The target is a DNA alkylation repair protein from Trichococcus flocculiformis, or possibly one domain of it.

Target sequence: GFKSKTDTVLLEEIIKNNLNQKEFFINKAIGWSLRDFSKTNPVWVRAFISAHKDDLSSLSIREGSKYV

Starting minibinder: NEEEEELSEEEQEKIAEFIEKKIRELAKKLKGVDDAVVLPILWLYFGEYISGKEKNKKIKEVIKKYLGLVKETLDEVEEFVKKVKESQ

Predicted structure:
């Protein structure tokens, strides 16, 4: 598997490439991804959501912030 | 051409619920490599695939060694999507 530091950089890059999308499945995936990663690194997820609040869909924010 | 009739909200949530279930089942098969980031990346891969979006090449690199199992799961998801559309 990936090292925690390396995985976070890759995860951030992939999510950023999918911001400002109307597609339900992409926005759901972003939300689920943030929610799942928050079990490992909630501080990072809170910071990411705060930094990108204007670019994340409401669906992604709602799903991604469930544990943070 | 990617212009199709949209799934209803109810159908979308049903499909998303199925995808989450199947990805969690897939994770149990990925012995010794259950990394907290790998699972979110798989979810994003499936989201991109179902949406018809151009797939991120870096996601493919991450899942390369699991492609057989990922393909099996993707086939199940595609079949489920087909069934949901047929029940309209």
């Amino acid at each position: 598997g990936f090292k925690s530091k390396t995985d976070t950089v890759l995860l951030e890059e992939i999510i950023k490439n999918n911001l400002n999308q109307k597609e339900f499945f992409i926005n759901k995936a972003i939300g689920w991804s943030l929610r799942d990663f928050s079990k490992t690194n909630p501080v990072w997820v809170r910071a990411f959501i705060s930094a990108h609040k204007d670019d994340l869909s409401s669906l992604s924010i709602r799903e991604g912030s469930k544990y943070v | 051409n990617e212009e199709e009739e949209e799934l209803s909200e109810e159908e979308q949530e049903k499909i998303a619920e199925f995808i989450e279930k199947k990805i969690r089942e897939l994770a149990k098969k990925l012995k010794g490599v259950d990394d907290a980031v790998v699972l979110p990346i798989l979810w994003l891969y499936f989201g991109e695939y179902i949406s018809g979006k151009e797939k991120n090449k870096k996601i493919k690199e991450v899942i390369k060694k699991y492609l057989g199992l990922v393909k099996e799961t993707l086939d199940e998801v595609e079949e489920f999507v087909k069934k949901v559309k047929e029940s309209q």

Every structure and outcome here is a computed prediction, and none has been checked by experiment.

## Mutant 1: W43Y

Problem: Should W43Y, in the binder's second helix, be avoided?

Solution: No, it greatly boosts predicted binding. The tryptophan lies against target A29 and W32. Tyrosine keeps W32 and trades A29 for target S33 and D36, while binder L39 also reaches D36. A smaller ring with a polar tip may better suit this partly aromatic, partly polar surface. This mutant becomes the running best.

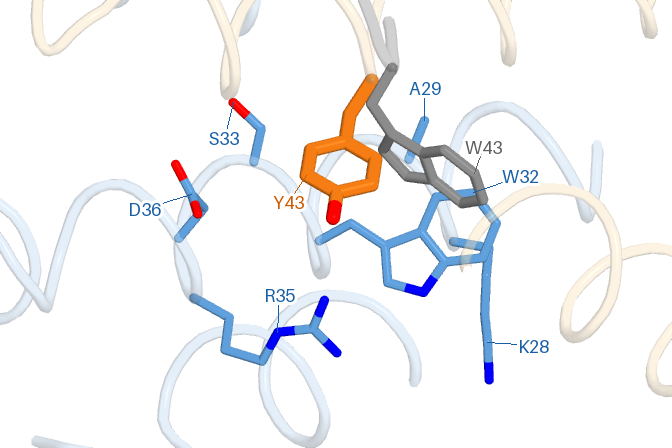
W43Y beside target A29, W32, S33 and D36, with the old side chain gray, the new one orange and target residues blue. Here and below, any dashes link polar atoms that lie close in one sampled model; a bond that most other predictions lack is treated as absent in the text.

## Mutant 2: S51Y

Problem: True or false: with S51Y in helix 2, the binder is no longer predicted to bind as well as the running best.

Solution: True, it is predicted to bind far less well. Serine sits against target E23 and I26. Tyrosine keeps both, touches target F25 and hydrogen bonds to the backbone of F24 and F25. These gains do not explain the loss, though the ring may be too bulky here.

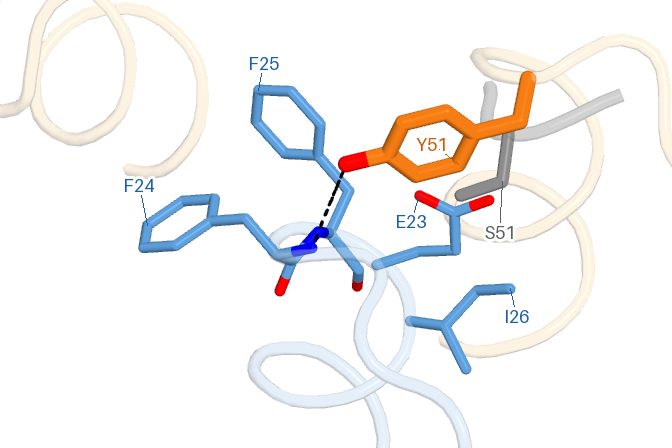
S51Y with target E23, F24, F25 and I26.

## Mutant 3: Y43M and I59L

Problem: How does Y43M, together with I59L in helix 3, look for binding?

Solution: Poor; predicted binding deteriorates sharply. Methionine retains target W32 but gives up the tyrosine's contacts with S33 and D36. Leucine meets target I14 just as isoleucine does. Losing the rigid ring is a plausible cause, but the two edits are not separated.

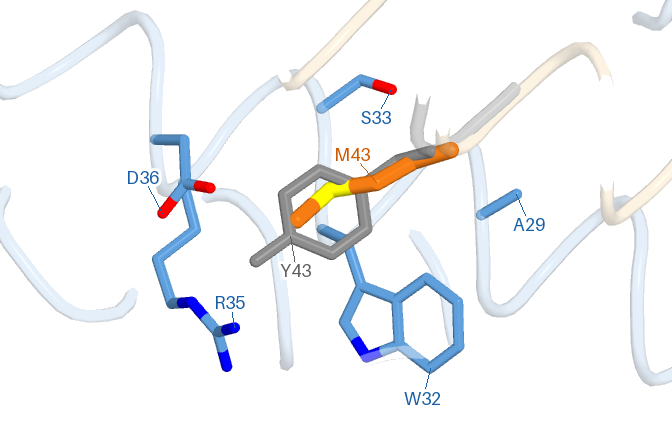
Y43M near target W32, S33 and D36.

## Mutant 4: I15V

Problem: What is I15V, in the binder's first helix, likely to do to binding?

Solution: Likely nothing, as the prediction is about the same. Both branched, nonpolar side chains rest on target F25, so isoleucine's extra carbon seems dispensable. The running best keeps isoleucine.

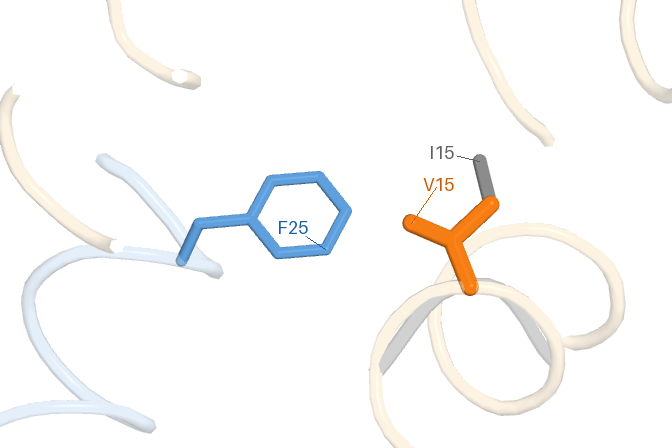
I15V next to target F25.

## Mutant 5: I15F and S51D

Problem: Is I15F with S51D an upgrade over the running best for binding?

Solution: No, it is a large predicted downgrade. Phenylalanine preserves the contact with target F25. Aspartate adds hydrogen bonds to the backbone of target F25 and I26, but brings a negative charge close to target E23. Repulsion may outweigh those bonds, although the larger residue at binder position 15 could also contribute.

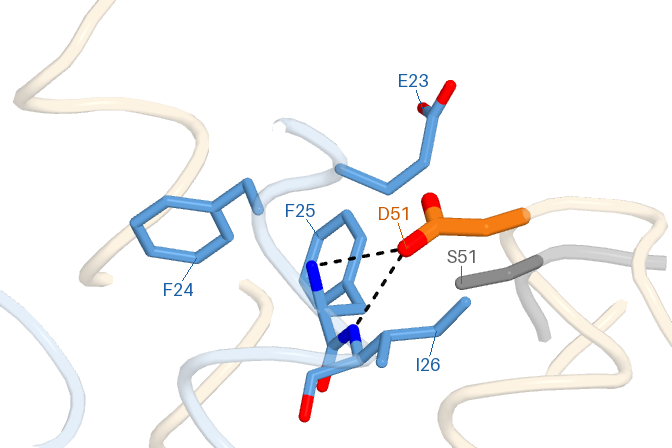
S51D among target E23, F25 and I26.

## Mutant 6: A36P and E48L

Problem: Should the pairing of A36P, in the loop before helix 2, and E48L, within that helix, be avoided?

Solution: No, it boosts predicted binding. Proline touches target T40, as alanine does, and may stiffen the loop. Leucine gives up glutamate's hydrogen bond to target N18 for a nonpolar contact with target I26. Binder K53 also loses its hydrogen bonds to target N17 and N18 and meets E23. Either edit could be responsible, and both join W43Y in the running best.

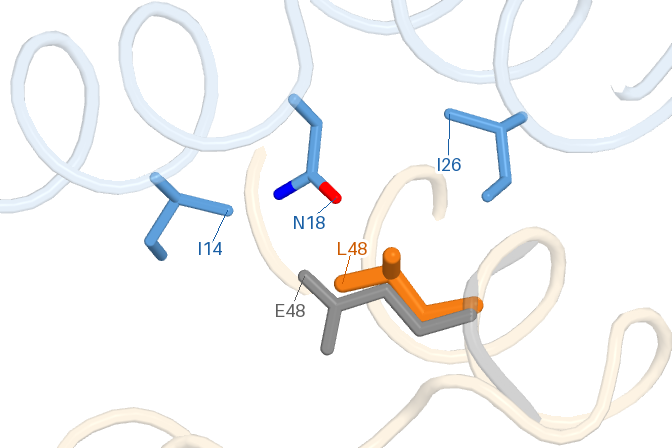
E48L with target I14, N18 and I26.

## Mutant 7: E6G and I59L

Problem: True or false: with E6G and I59L, predicted binding falls below that of the running best.

Solution: True, modelled binding is weaker. Binder position 6, in the opening loop, has no lasting target contact in either form. Position 59 stays against target I14, but binder I41 loses touch with that residue. Leucine's different branching may disturb the local fit, or glycine may loosen the loop.

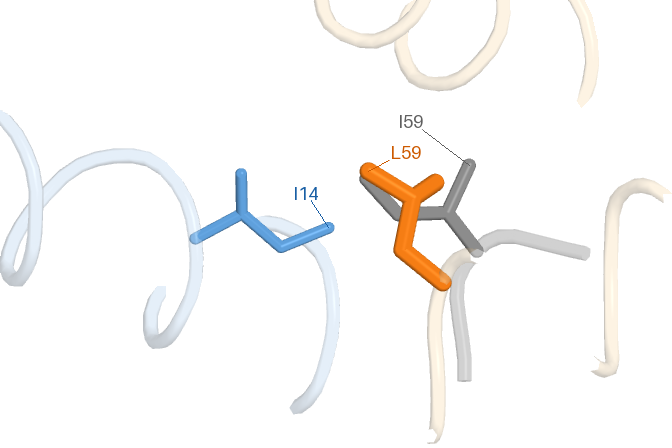
I59L beside target I14.

## Mutant 8: E2N

Problem: How does E2N, near the binder's amino terminus, look for binding?

Solution: Unremarkable, with predicted binding essentially unchanged. Neither side chain settles against the target, which probably explains why removing the charge matters so little. The edit is not kept.

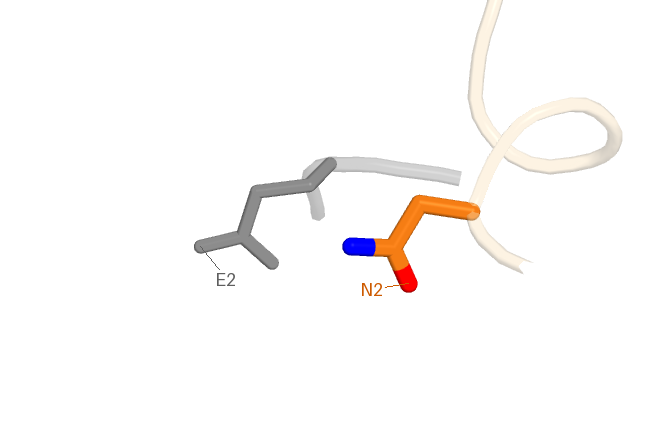
E2N, with the old binder laid onto the new pose and no target residue near enough to draw.

## Mutant 9: Q12K

Problem: What is Q12K, in helix 1, likely to do to binding?

Solution: Likely nothing, according to the prediction. Glutamine leans on target F24, and lysine spans both F24 and F25. Binder E4 also gains contact with target E23 and F24. The additions bring no evident benefit, and the running best stands.

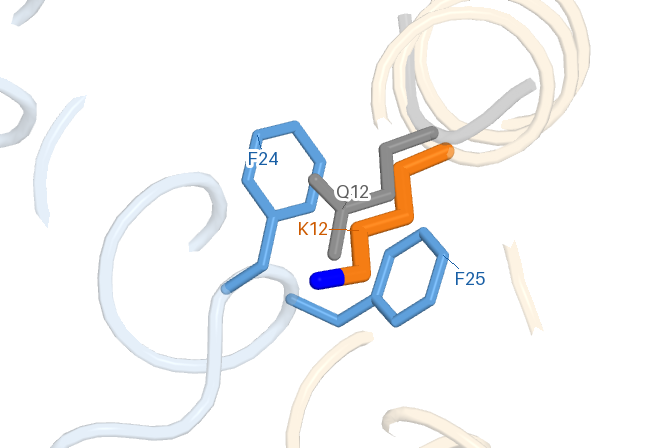
Q12K against target F24 and F25.

## Mutant 10: L44K

Problem: Is L44K, in the middle of helix 2, an upgrade for binding?

Solution: No, it is a severe predicted downgrade. Leucine nests among target I14, I15, A29, I30 and S33. Lysine leaves all of these and hydrogen bonds to target N18, while binder L39, Y43 and S51 also lose contacts. This largely hydrophobic pocket probably cannot accommodate a charge, and the new bond seems poor compensation for vacating it.

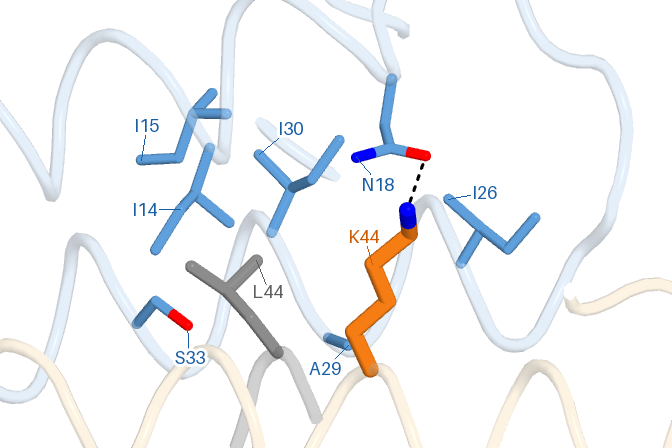
L44K amid target I14, I15, N18, A29, I30 and S33.

## Mutant 11: R24A

Problem: Should R24A, in helix 1, be avoided?

Solution: Not necessarily; it is predicted to be neutral. The arginine sits near target R35, another positive charge, whereas alanine makes no persistent contact. Any repulsion is apparently too mild for its removal to help. The running best retains R24.

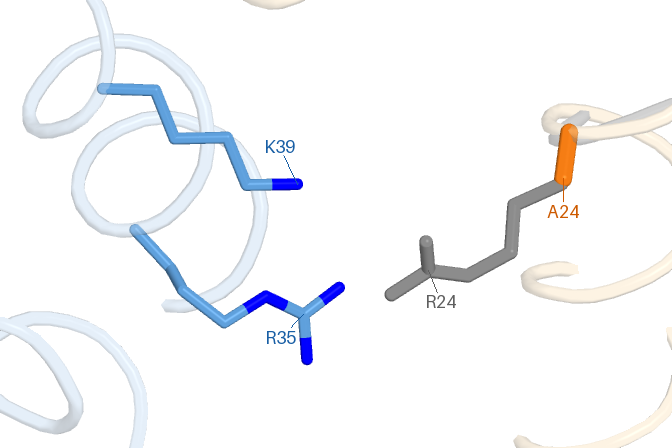
R24A with target R35 and K39.

## Mutant 12: R24E and P40T

Problem: True or false: with R24E and P40T, the binder is expected to hold the target less well than the running best does.

Solution: True, and the predicted loss is large. Glutamate at binder position 24 makes no lasting contact. P40, early in helix 2, fits against target L11, S33, D36 and F37, with a backbone hydrogen bond to S33. Threonine bonds to D36 instead and loses F37, while binder I41, Y43 and K53 also shed contacts. Since position 24 tolerates alanine, P40T is the likelier cause, though it is not tested alone.

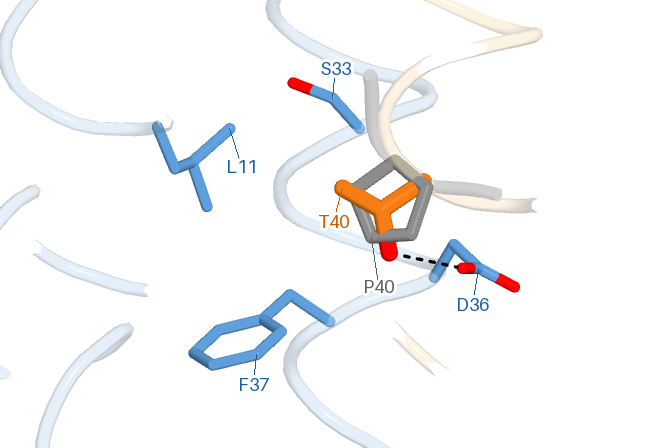
P40T facing target L11, S33, D36 and F37.

## Mutant 13: E4T

Problem: How does E4T, in the opening loop, look for binding?

Solution: Unremarkable; computed binding stays about level. Glutamate has no stable partner, while threonine reaches target F25, and binder P36 picks up target S4. A contact from a presumably mobile tail may be worth little. The edit is not carried forward.

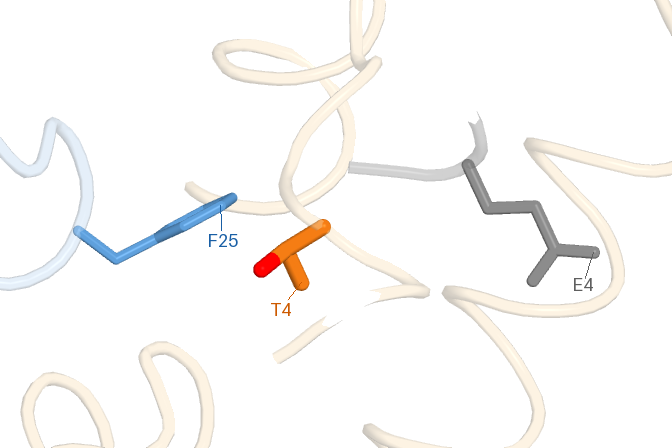
E4T near target F25, with the old binder laid onto the new pose.

## Mutant 14: L7K and S51K

Problem: What are L7K, in the opening loop, and S51K likely to do to binding?

Solution: Likely diminish it, the prediction says. Lysine at binder position 7 abandons leucine's nonpolar contact with target F25. Serine at 51 touches target I26, and lysine there adds F25 and a salt bridge to target E23, which binder K53 no longer meets. The lost leucine, the added bulk or both may outweigh the favorable charge pair.

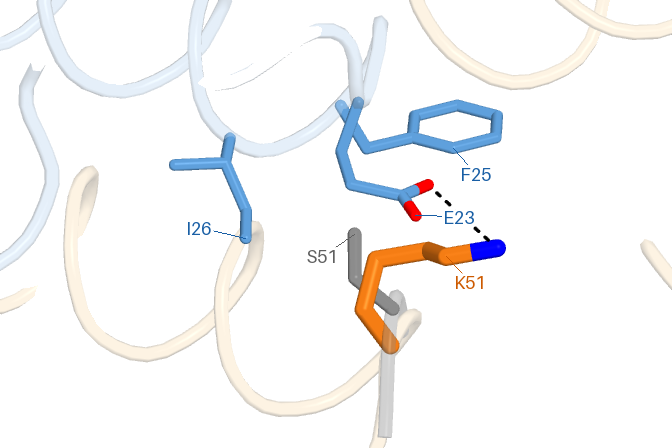
S51K beside target E23, F25 and I26.

## Mutant 15: G47S

Problem: Is G47S, in helix 2, an upgrade over the running best for binding?

Solution: No, it is a steep downgrade in predicted binding. Glycine only grazes target F25, I26 and A29. Serine presses against F25, while binder A16 loses target W32 and binder I19 loses both F25 and W32. Even a small side chain seems to act as a wedge, disturbing the seating of helix 1.

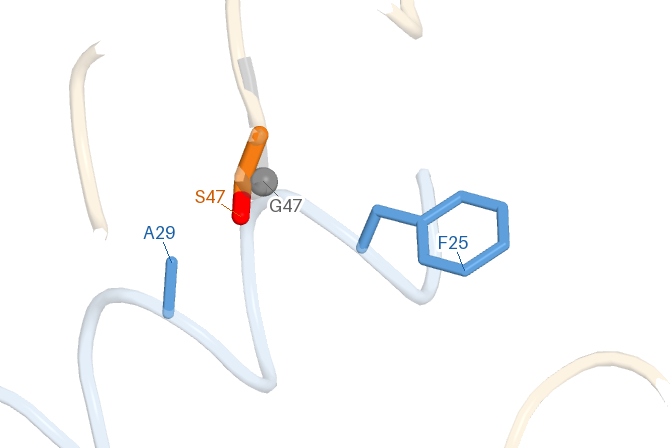
G47S with target F25 and A29.

## Mutant 16: L48Q

Problem: Should L48Q be avoided?

Solution: Yes, predicted binding drops. Glutamine leaves target I26 and hydrogen bonds to target N18, much like the original glutamate. This single edit shows that leucine matters to the prediction, probably because the nonpolar contact is worth more than a hydrogen bond that competes with water.

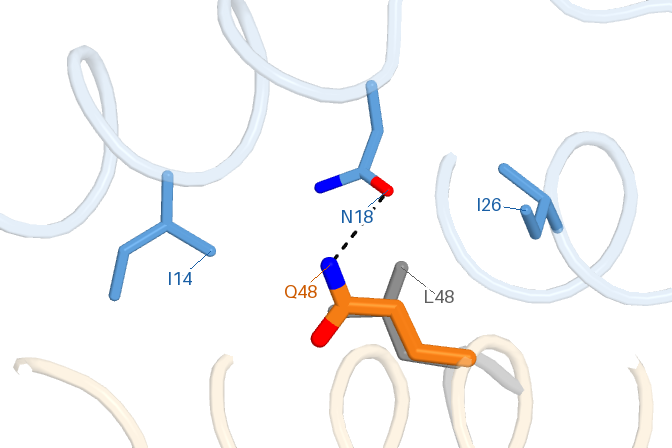
L48Q near target I14, N18 and I26.

## Mutant 17: E20G and P40R

Problem: True or false: with E20G in helix 1 and P40R, predicted binding falls short of the running best.

Solution: True, it is predicted to be far weaker. Glycine removes glutamate's hydrogen bond to target W32 and its salt bridge to R35, and only brushes W32. Arginine keeps much of proline's surroundings and adds a salt bridge to target D36 and a hydrogen bond to T40. However, binder P36 and V37 lose target T40 and F37, respectively. Both the missing glutamate and crowding by arginine are plausible causes.

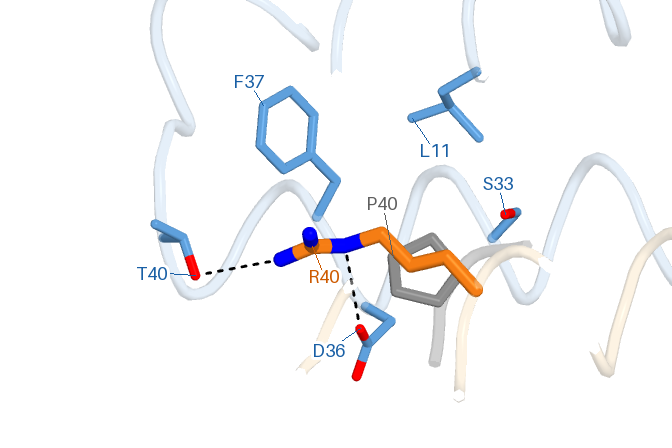
P40R among target L11, S33, D36, F37 and T40.

## Mutant 18: G47R

Problem: How does G47R look for binding?

Solution: Poor; modelled binding deteriorates greatly. Where glycine scarcely meets the target, arginine lies against target F25 and A29 and hydrogen bonds to the F25 backbone. Meanwhile, binder E13 loses target F24, and binder A16 loses F24 and K28. As with serine, filling this space appears to cost helix 1 part of its hold.

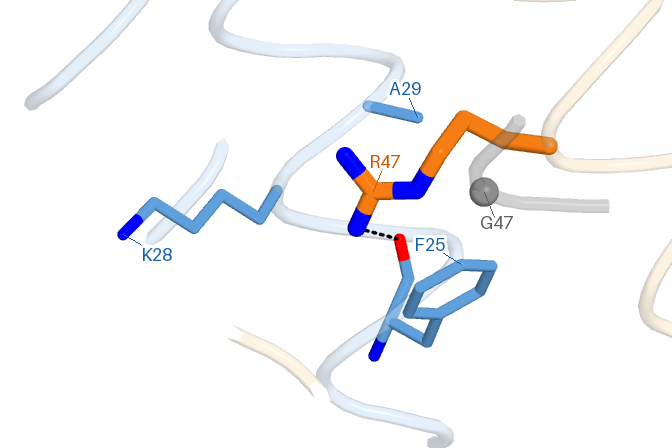
G47R beside target F25, K28 and A29.

## What this target wants

The overall best is mutant 6, which carries A36P, W43Y and E48L. It has a confidently modelled interface and is predicted to bind far better than the start.

Final sequence: NEEEEELSEEEQEKIAEFIEKKIRELAKKLKGVDDPVVLPILYLYFGLYISGKEKNKKIKEVIKKYLGLVKETLDEVEEFVKKVKESQ

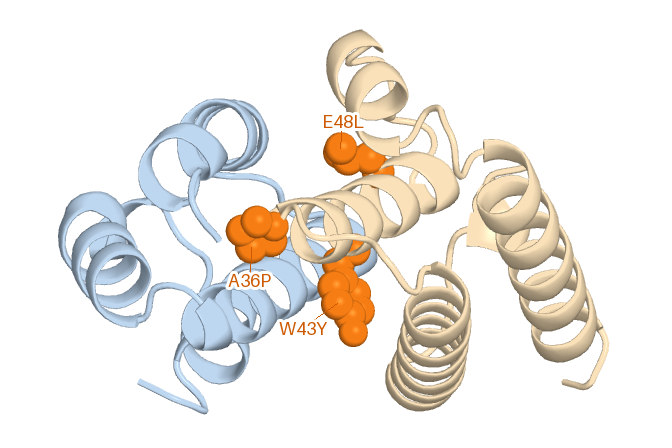
The whole final complex, with the target pale blue, the binder pale orange and the side chains changed by A36P, W43Y and E48L as orange spheres.

The predictions favor a closely fitting, largely nonpolar helix 2. Binder L44 fills the pocket around target I14, I15, A29 and I30, and binder L48 covers target I26. Tyrosine is preferred over tryptophan at binder position 43, against target W32, S33 and D36, and glycine is favored at 47, apparently for lack of room. Small serine fares best at 51 and proline at 40, although much of that evidence comes from paired edits. The separate value of binder P36 is unknown.

Around this core, the favored design keeps binder L7, I15, A16 and I19 against the target's aromatic F24, F25 and W32. It also keeps binder E20 paired with target W32 and R35, and binder I59 against target I14, though none of these is shown to be essential alone. The single edits at binder positions 2, 4, 12, 15 and 24 make little predicted difference.

The predictions argue against a charge at binder position 44, a polar residue at 48, a side chain at 47 and bulk at 51. Many of the poorer mutants gain a hydrogen bond or salt bridge, which suggests that such bonds are not worth adding here at the expense of a close nonpolar fit.